Reading an antibody interface on PilZ

The surface this antibody Fv covers on the pilus assembly protein PilZ, from Gemmobacter, is made of several strands, a short loop and the side of a helix. The heavy variable domain, VH, lies against the helix and a neighbouring strand, while the light domain, VL, reaches over the strands beyond the loop. Every structure and every change in binding described here is computed, and none is measured.

The target sequence, which may be one domain of the protein: MLAAVPAVADPRITCRGPEGGHLGAGPACSSLTGLLAGRNVVVTLQLTRDEPQALAGRLIWQTTGGMVSGPIVEVTSADRPLDRRAGERLARGLVQVSDLP

The starting design: VH: QVQLQQPGAELVKPGASVKLSCKASGYTFIDYPMNWVKQRPGQGLEWIGNVYILIDVANYNEKFKNKATLTVDTSSSTAYMQLSSLTSDDSAFYYCVRQNANKYDYWGQGTLVTVSA VL: EIVMTQAAPSVPVTPGESVSISCRSSKSLEEPGIPISLNWFLQRPGQSPQLLIYRLSSRASGVPDRFSGSGSETAFTLRTSRVEAEDVGVYYCMQHYELPLTFGSGTKLELK

Structure prediction before any mutation:
């Protein structure tokens, strides 16, 4: 039996967040895209908070058994507004705590 | 085998502080967030907060943000919770809990803190 | 903050019976396209809590198939068929829909 080499597929990533948010979904979305490069996944990043001192969200992904949601991750700051590095930290945290295929 | 080792008891005086430890073994410490949970004797469970160790982020239940401070020492695979300005309301079991995705799958045996004059 | 309510503080059972334990949330844990994240724990006498169910209906490793979870929106149920002696203890629900994480008040399962 010949071993088949699976086709490499790009991830299908959708990113959403509250209207008028402080950072927007862009920084987290860009980081998530890099972290999932070359993986065959269908994932939504849903921001639930996007405020000057708090950025939070979760991942929702497709499995053969249907849609699954992971834990919420929240990045906060005590003394200054969050910047785009918070989006990068959020994306790393979300991938860590989400059982992505 | 995953283990979370906590001291069994701490006796402390009102107004003092205590630092509770939770030593992890049997897994890669930074790969799993650590959570802390309070349980007064004969009562229910309250989430205190967590540390996402890999990204160096801590979150606190608002009820505890002026009471608890959560830290980690990655070189010893140990999580810590300091409780300050202790009162009798702080007398409880305190658990550390490993988070594996949505699964809060390993719990320490808990430290019984008793605040007594 | 989401309040989790377990209306029954205790449920007496005879071994071999089926039993259901209810949990309600003060806010819907269900949104379109976002599956419910609700956990159940058992705390046996003198022990720390043990995970039984995560993500509403998935059994944790080593948990017997007599345990099942279900629910929607604000109403959730843990069911166990053929209750055994080792099932005695306090059952807690916990929501992971938003921070802070919150637990139900607990339901004690007792043998008659």
């Amino acid at each position: 039996m010949l071993a088949a080499v699976p086709a490499v597929a790009d991830p299908r990533i959708t990113c959403r967040g509250p209207e008028g948010g402080h950072l927007g979904a862009g920084p987290a979305c860009s980081s998530l895209t890099g972290l999932l490069a070359g993986r065959n996944v269908v994932v939504t990043l849903q921001l639930t908070r996007d405020e000057p001192q708090a950025l939070a969200g979760r991942l929702i992904w497709q499995t053969t058994g249907g849609m699954v949601s992971g834990p919420i991750v929240e990045v906060t700051s005590a003394d200054r507004p969050l910047d785009r590095r918070a989006g990068e930290r959020l994306a790393r945290g979300l991938v860590q705590v989400s059982d992505l295929p | 085998q995953v283990q979370l080792q906590q001291p069994g008891a701490e006796l402390v005086k009102p107004g003092a502080s205590v630092k509770l430890s939770c030593k992890a073994s049997g897994y890669t410490f930074i790969d799993y967030p650590m959570n802390w949970v309070k349980q007064r004797p004969g009562q229910g469970l309250e989430w205190i907060g967590n540390v996402y160790i890999l990204i160096d982020v801590a979150n606190y239940n608002e009820k505890f943000k002026n009471k608890a401070t959560l830290t980690v020492d990655t070189s010893s695979s140990t999580a810590y919770m300091q409780l300050s300005s202790l009162t009798s309301d702080d007398s409880a079991f305190y658990y550390c809990v490993r988070q594996n995705a949505n699964k809060y799958d390993y719990w320490g045996q808990g430290t019984l803190v008793t605040v007594s004059a | 903050e989401i309040v989790m309510t377990q209306a029954a503080p205790s449920v007496p059972v005879t071994p071999g019976e089926s039993v259901s334990i209810s949990c309600r949330s003060s806010k819907s844990l269900e949104e379109p396209g976002i599956p419910i994240s609700l956990n159940w724990f058992l705390q046996r006498p003198g022990q720390s809590p043990q995970l039984l169910i995560y993500r509403l209906s998935s059994r944790a490793s080593g948990v017997p198939d007599r345990f099942s979870g279900s629910g929607s929106e604000t109403a959730f149920t843990l069911r166990t068929s053929r209750v055994e002696a080792e099932d005695v203890g306090v059952y807690y629900c916990m929501q992971h829909y938003e921070l802070p994480l919150t637990f139900g008040s607990g339901t004690k399962l007792e043998l008659k």

Numbering runs sequentially along each chain and follows no antibody scheme. Binder residues are marked VH or VL, and unmarked residues belong to the target. Each mutant is made from the running best and compared with it, beginning with the starting design.

In which direction does binding move with VH D31L, VH I55Y, VH N100R and VL R55S?

Prediction: sharply downward, with no reliable bound structure. In the starting design, VH I55 in CDR-H2 rests against helix residues R92 and G93, and VL R55 lies against V68. VH D31 only grazes Q96, and VH N100 has no stable contact. Tyrosine may be too bulky against the helix, but any of these edits could contribute.

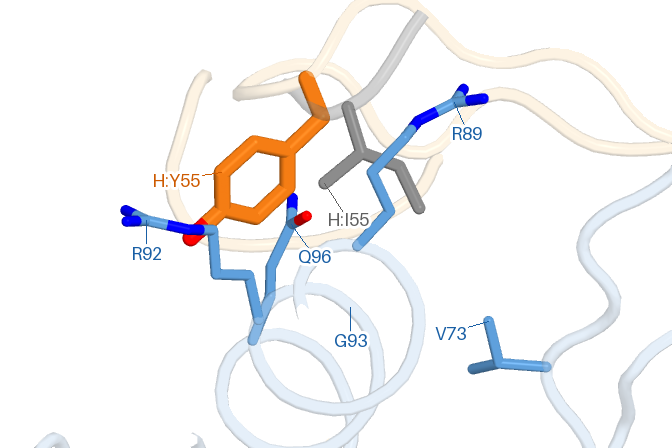
VH I55Y near R89, R92 and G93, with the old side chain gray, the new one orange and target residues blue. The close-ups each come from a single predicted structure, whose polar contacts are dashed; some don't hold up in repeat predictions, and the text doesn't count them.

Is binding gained or reduced with VH N102D and VL S37L?

Prediction: greatly reduced, and the model cannot place the mutant with confidence. VH N102 in CDR-H3 sits against P71, while VL S37 in CDR-L1 just brushes S69. A charge beside a nonpolar proline could be costly, as could a larger side chain near S69.

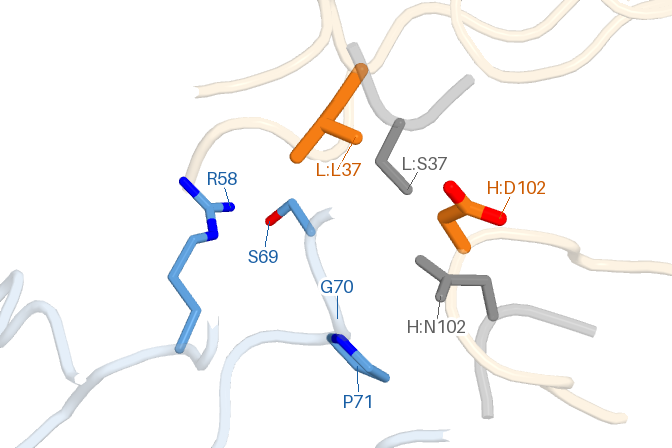
VH N102D and VL S37L with R58, S69, G70 and P71.

Does the mutant with VH D31S, VH I55Y, VL P35Y and VL H96V hold the target as well as before?

Prediction: no, far less well, with no dependable binding arrangement. Besides altering the helix contacts, it replaces VL P35, which lies along M67, V68 and S69, and VL H96, which touches P71. Several fitted surfaces change shape together, so none can be singled out.

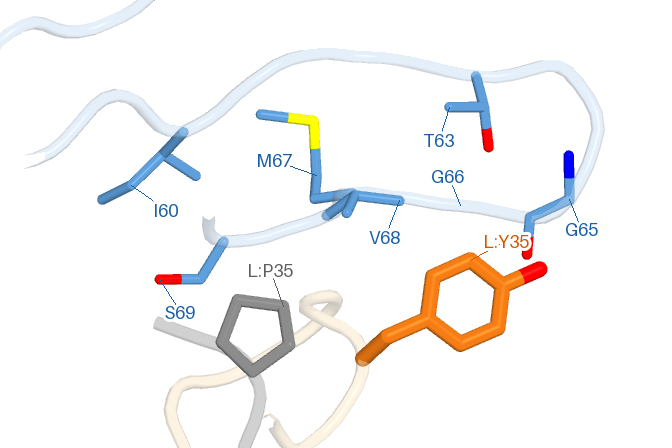
VL P35Y beside M67, V68 and S69.

Which way does binding shift with VH L54H and VL I34V?

Prediction: steeply downward. VH L54 lies against Q96 and VL I34 against I60. One edit makes a hydrophobic contact polar and the other shortens a side chain, but no trustworthy complex emerges to show which matters.

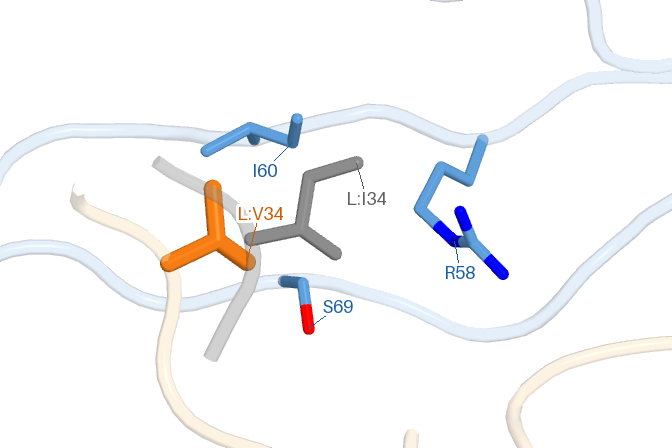
VL I34V with R58, I60 and S69.

Is binding gained or reduced with VH I55V alone?

Prediction: greatly reduced, leaving the binder's placement uncertain. The isoleucine covers R92 and G93 while its backbone hydrogen-bonds to R89. Glycine has no side chain and so leaves a hollow on a helix. Valine, one carbon smaller than isoleucine, plausibly fills it poorly, suggesting that exact shape matters here.

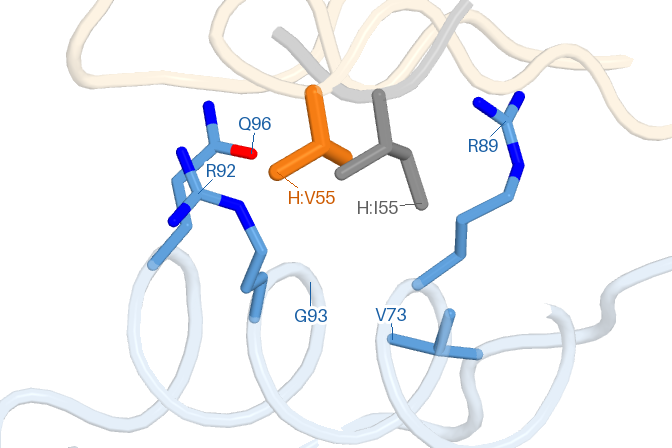
VH I55V with V73, R89, R92, G93 and Q96.

Does the mutant with VH Y52R and VL G33N keep its hold on the target?

Prediction: no, it holds much less well and finds no convincing position. VH Y52 does two jobs, hydrogen-bonding to the backbone of I72 and pressing against V73 and V97. Arginine would put a charge among those valines, a likely cost, although the edit at VL G33, which skims I60, may also count.

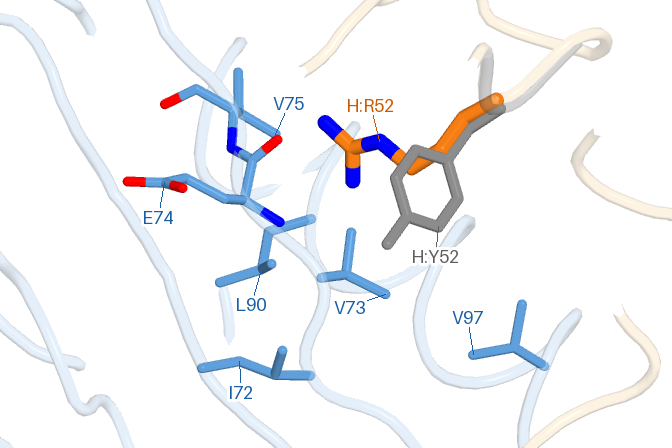
VH Y52R, laid onto the earlier design's pose, with I72, V73 and V97.

In which direction does binding move with VH K103R and VL I36V?

Prediction: upward, and this mutant becomes the running best. VH K103 has no lasting contact, whereas arginine forms a salt bridge with D99, perhaps through its longer reach and broader charged tip. VL position 36 has no steady contact either way, and VL P35 loses its contact with V68. The bridge is the likeliest explanation, though the edits are not tested separately.

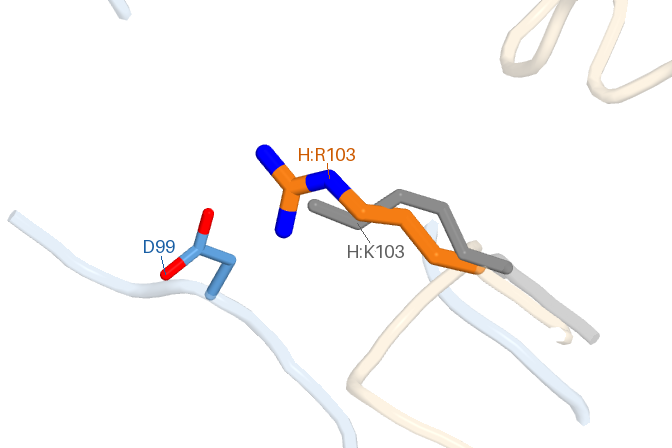
VH K103R and the target's D99.

Is binding gained or reduced with VH L54E, VH D56Y, VH R103E and VL P35S?

Prediction: reduced. VH E54 hydrogen-bonds to Q96, and VH Y56 keeps the backbone bond to R89. VL S35 hydrogen-bonds to the backbones of M67 and S69 and touches V68. However, VH E103 loses the salt bridge, as expected of an acid facing the acidic D99. That loss may outweigh the new bonds.

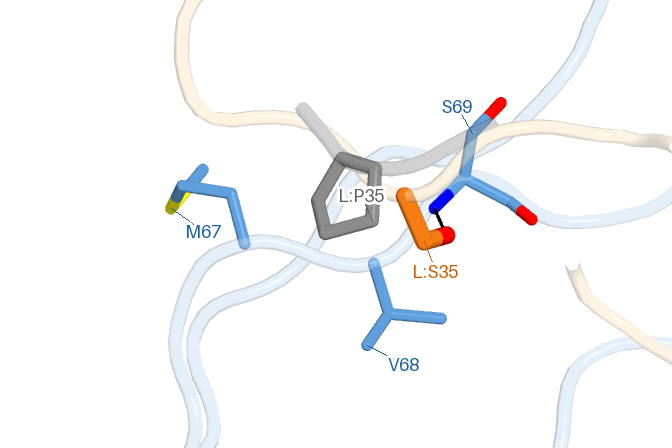
VL P35S with M67, V68 and S69.

Does the mutant with VH P33I, VH I55V, VH A58P and VL L99H hold on as well as the running best?

Prediction: no, far less well, with no credible complex. The edits disturb nonpolar contacts of VH P33 with V97, VH I55 with the helix and VL L99 with I72, and put proline where VH A58 grazes T76. VH I55V, already unfavorable alone, may be enough to explain this.

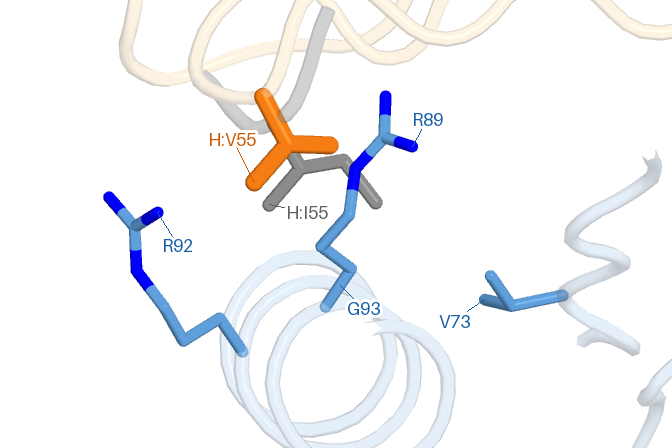
VH I55V, laid onto the earlier design's pose, with V73, R89, R92 and G93.

Which way does binding shift with VH P33V and VH I55V?

Prediction: sharply downward, again without a reliable placement. Valine could in principle imitate the nonpolar contact of VH P33 with V97. With VH I55V also present, however, this mutant says little about position 33 itself.

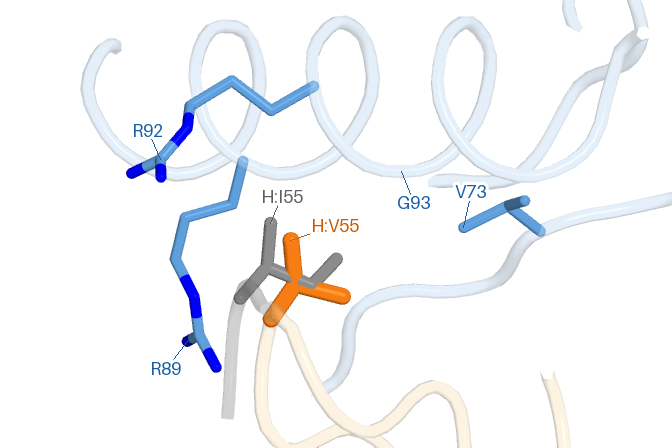
VH I55V facing V73, R89, R92 and G93.

Is binding gained or reduced with VH N102Q?

Prediction: greatly reduced. The longer amide keeps the contact with P71 and adds a hydrogen bond to the backbone of S69. These contacts do not explain the loss, a reminder that an extra bond need not make a better design.

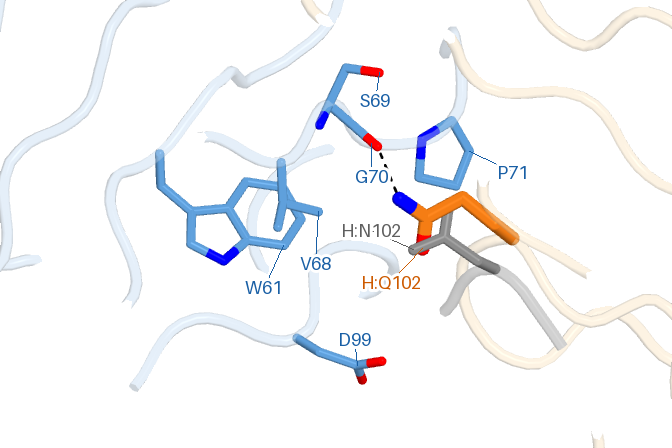
VH N102Q with S69, G70 and P71.

Does the mutant with VH L54K and VL E98I hold the target as well as before?

Prediction: no, it holds less well. Lysine lies against Q96 as leucine does, and VL position 98 stays at the fringe of R58 and I72. VL P35 regains V68 while VL I34 loses S69. Charge offers a possible reason, since the edits add a positive group near R92 and remove a negative one near R58.

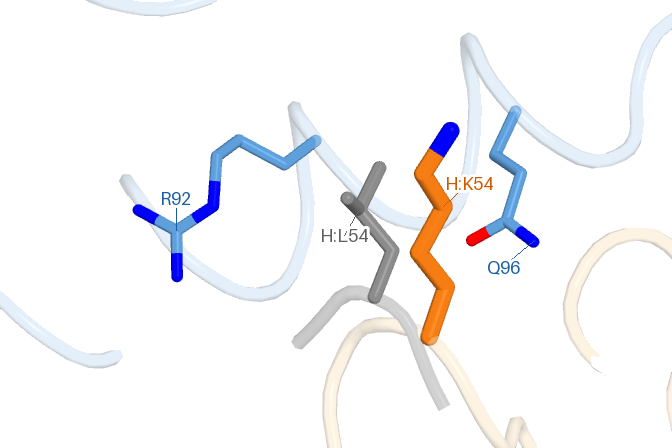
VH L54K with R92 and Q96.

In which direction does binding move with VL P32D?

Prediction: upward, giving a new running best. The proline in CDR-L1 has no stable contact, whereas aspartate forms a salt bridge with R16. This single edit seems to extend the interface by giving an unused position a polar partner, though removing proline may also relax the loop.

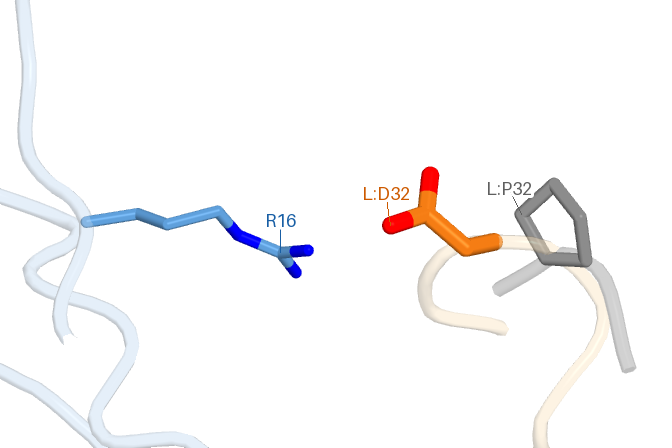
VL P32D and the target's R16.

Is binding gained or reduced with VH N59Y, VH Q99L, VH N102T and VL E98W?

Prediction: greatly reduced, and the bound arrangement is uncertain. VH N59 hydrogen-bonds to the backbone of E74, a bond that tyrosine is unlikely to reproduce. VH N102 and, lightly, VH Q99 touch P71, while VL E98 brushes I72. The large aromatic rings may crowd this region, but the causes cannot be separated.

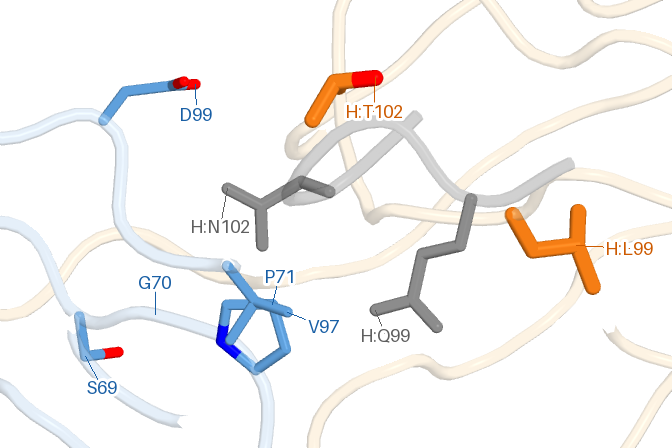
VH N102T and VH Q99L, laid onto the earlier design's pose, with S69, P71 and V97.

Does the VL I34Y mutant keep as good a hold on the target?

Prediction: no, its hold is weaker. Isoleucine in the running best touches both M67 and V68, while tyrosine keeps only M67. A large flat ring seems to fit this strand less well than a compact branched side chain.

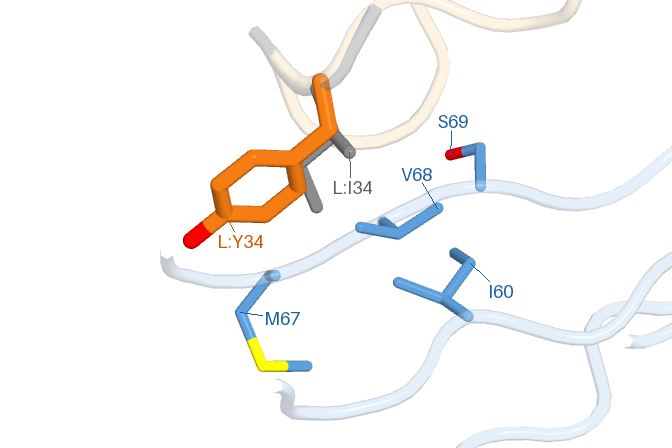
VL I34Y with I60, M67, V68 and S69.

Which way does binding shift with VH N102Q, VL I34V, VL S37G and VL S58N?

Prediction: upward, and all these edits join the running best. VL V34 adds I60 and S69 to the contacts with M67 and V68, and VL E31 settles against R58. VH Q102 again touches P71 and bonds to the S69 backbone. VL positions 37 and 58 have no steady contact before or after. VH N102Q and VL I34V each appear in an earlier, much poorer mutant, so context seems to matter. Perhaps glycine lets CDR-L1 reseat, but no edit can take the credit alone.

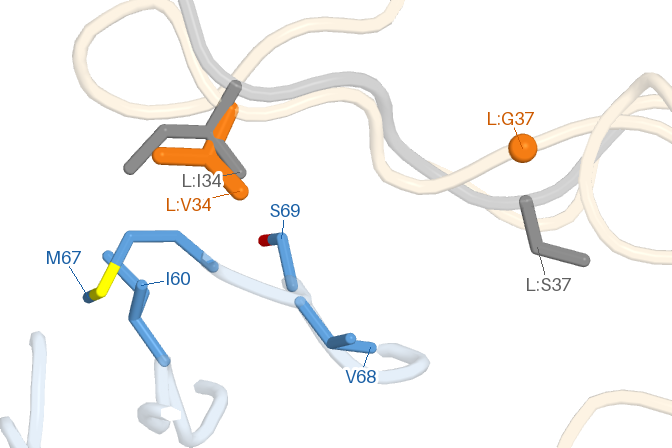
VL I34V and VL S37G with I60, M67, V68 and S69.

Is binding gained or reduced with VL D32N?

Prediction: neither, it is about the same, so the running best keeps aspartate. Asparagine trades the R16 salt bridge for a hydrogen bond to Q46, while VL V34 and VL V36 make new contacts with S69. The negative charge therefore appears dispensable when a similarly sized polar group finds another partner.

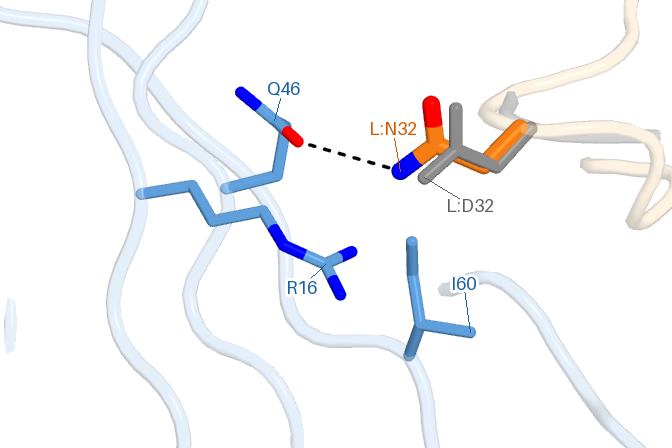
VL D32N with R16, Q46 and I60.

Does the mutant with VH Y32W, VL D32E, VL V34T and VL V36I hold on as well as before?

Prediction: no, much less well. VL E32 keeps the charge but loses R16, and the more polar VL T34 retains only I60. VL I36 loses the valine's contact with R58, and VL E31 leaves Q46 and R58. VL P35 picks up M67 and V68, while VH position 32 still only grazes Q96. The losses suggest that CDR-L1 as a whole sits less well.

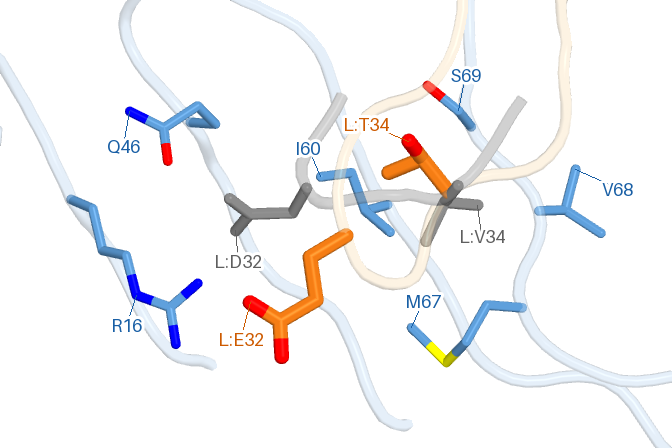
VL V34T and VL D32E with R16, Q46, I60 and M67.

The best design overall carries VH N102Q and K103R with VL P32D, I34V, I36V, S37G and S58N. Its interface is modelled with confidence, and it is predicted to bind far better than the starting design.

The final design: VH: QVQLQQPGAELVKPGASVKLSCKASGYTFIDYPMNWVKQRPGQGLEWIGNVYILIDVANYNEKFKNKATLTVDTSSSTAYMQLSSLTSDDSAFYYCVRQNAQRYDYWGQGTLVTVSA VL: EIVMTQAAPSVPVTPGESVSISCRSSKSLEEDGVPVGLNWFLQRPGQSPQLLIYRLSNRASGVPDRFSGSGSETAFTLRTSRVEAEDVGVYYCMQHYELPLTFGSGTKLELK

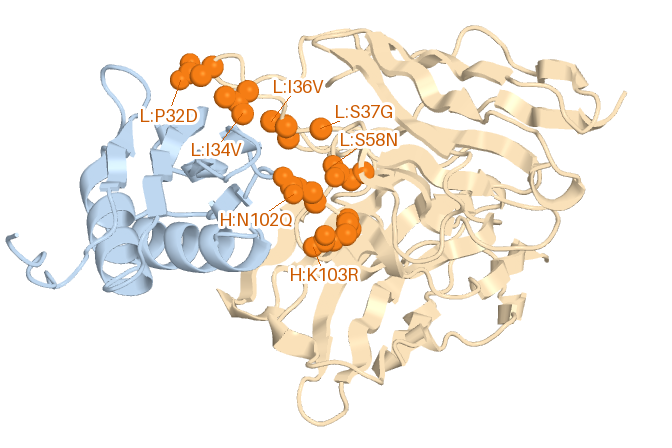
The whole final complex, with the target pale blue, the binder pale orange and side chains that differ from the start as orange spheres.

On this target, the predictions favor a close-fitting, mostly nonpolar centre with polar partners at its edges. The clearest preference is isoleucine at VH 55, against R92 and G93. Around it, the best design keeps VH Y52 on V73 and V97, VH P33 on V97, VH L54 on Q96 and VH N59 bonded to the E74 backbone, though these are never changed alone. VH Q102 and VL H96 cover P71, and VL L99 covers I72.

Along the strands, the predictions favor a compact hydrophobic side chain at VL 34, over I60 and M67 to S69. At the edges they favor arginine at VH 103 for D99, an acid at VL 31 for R58, and a short polar residue at VL 32, either aspartate for R16 or asparagine for Q46. They argue against shrinking or enlarging VH I55, placing an aromatic ring at VL 34 or an acid opposite D99, and adopting VH N102Q without the VL edits that accompany it in the best design.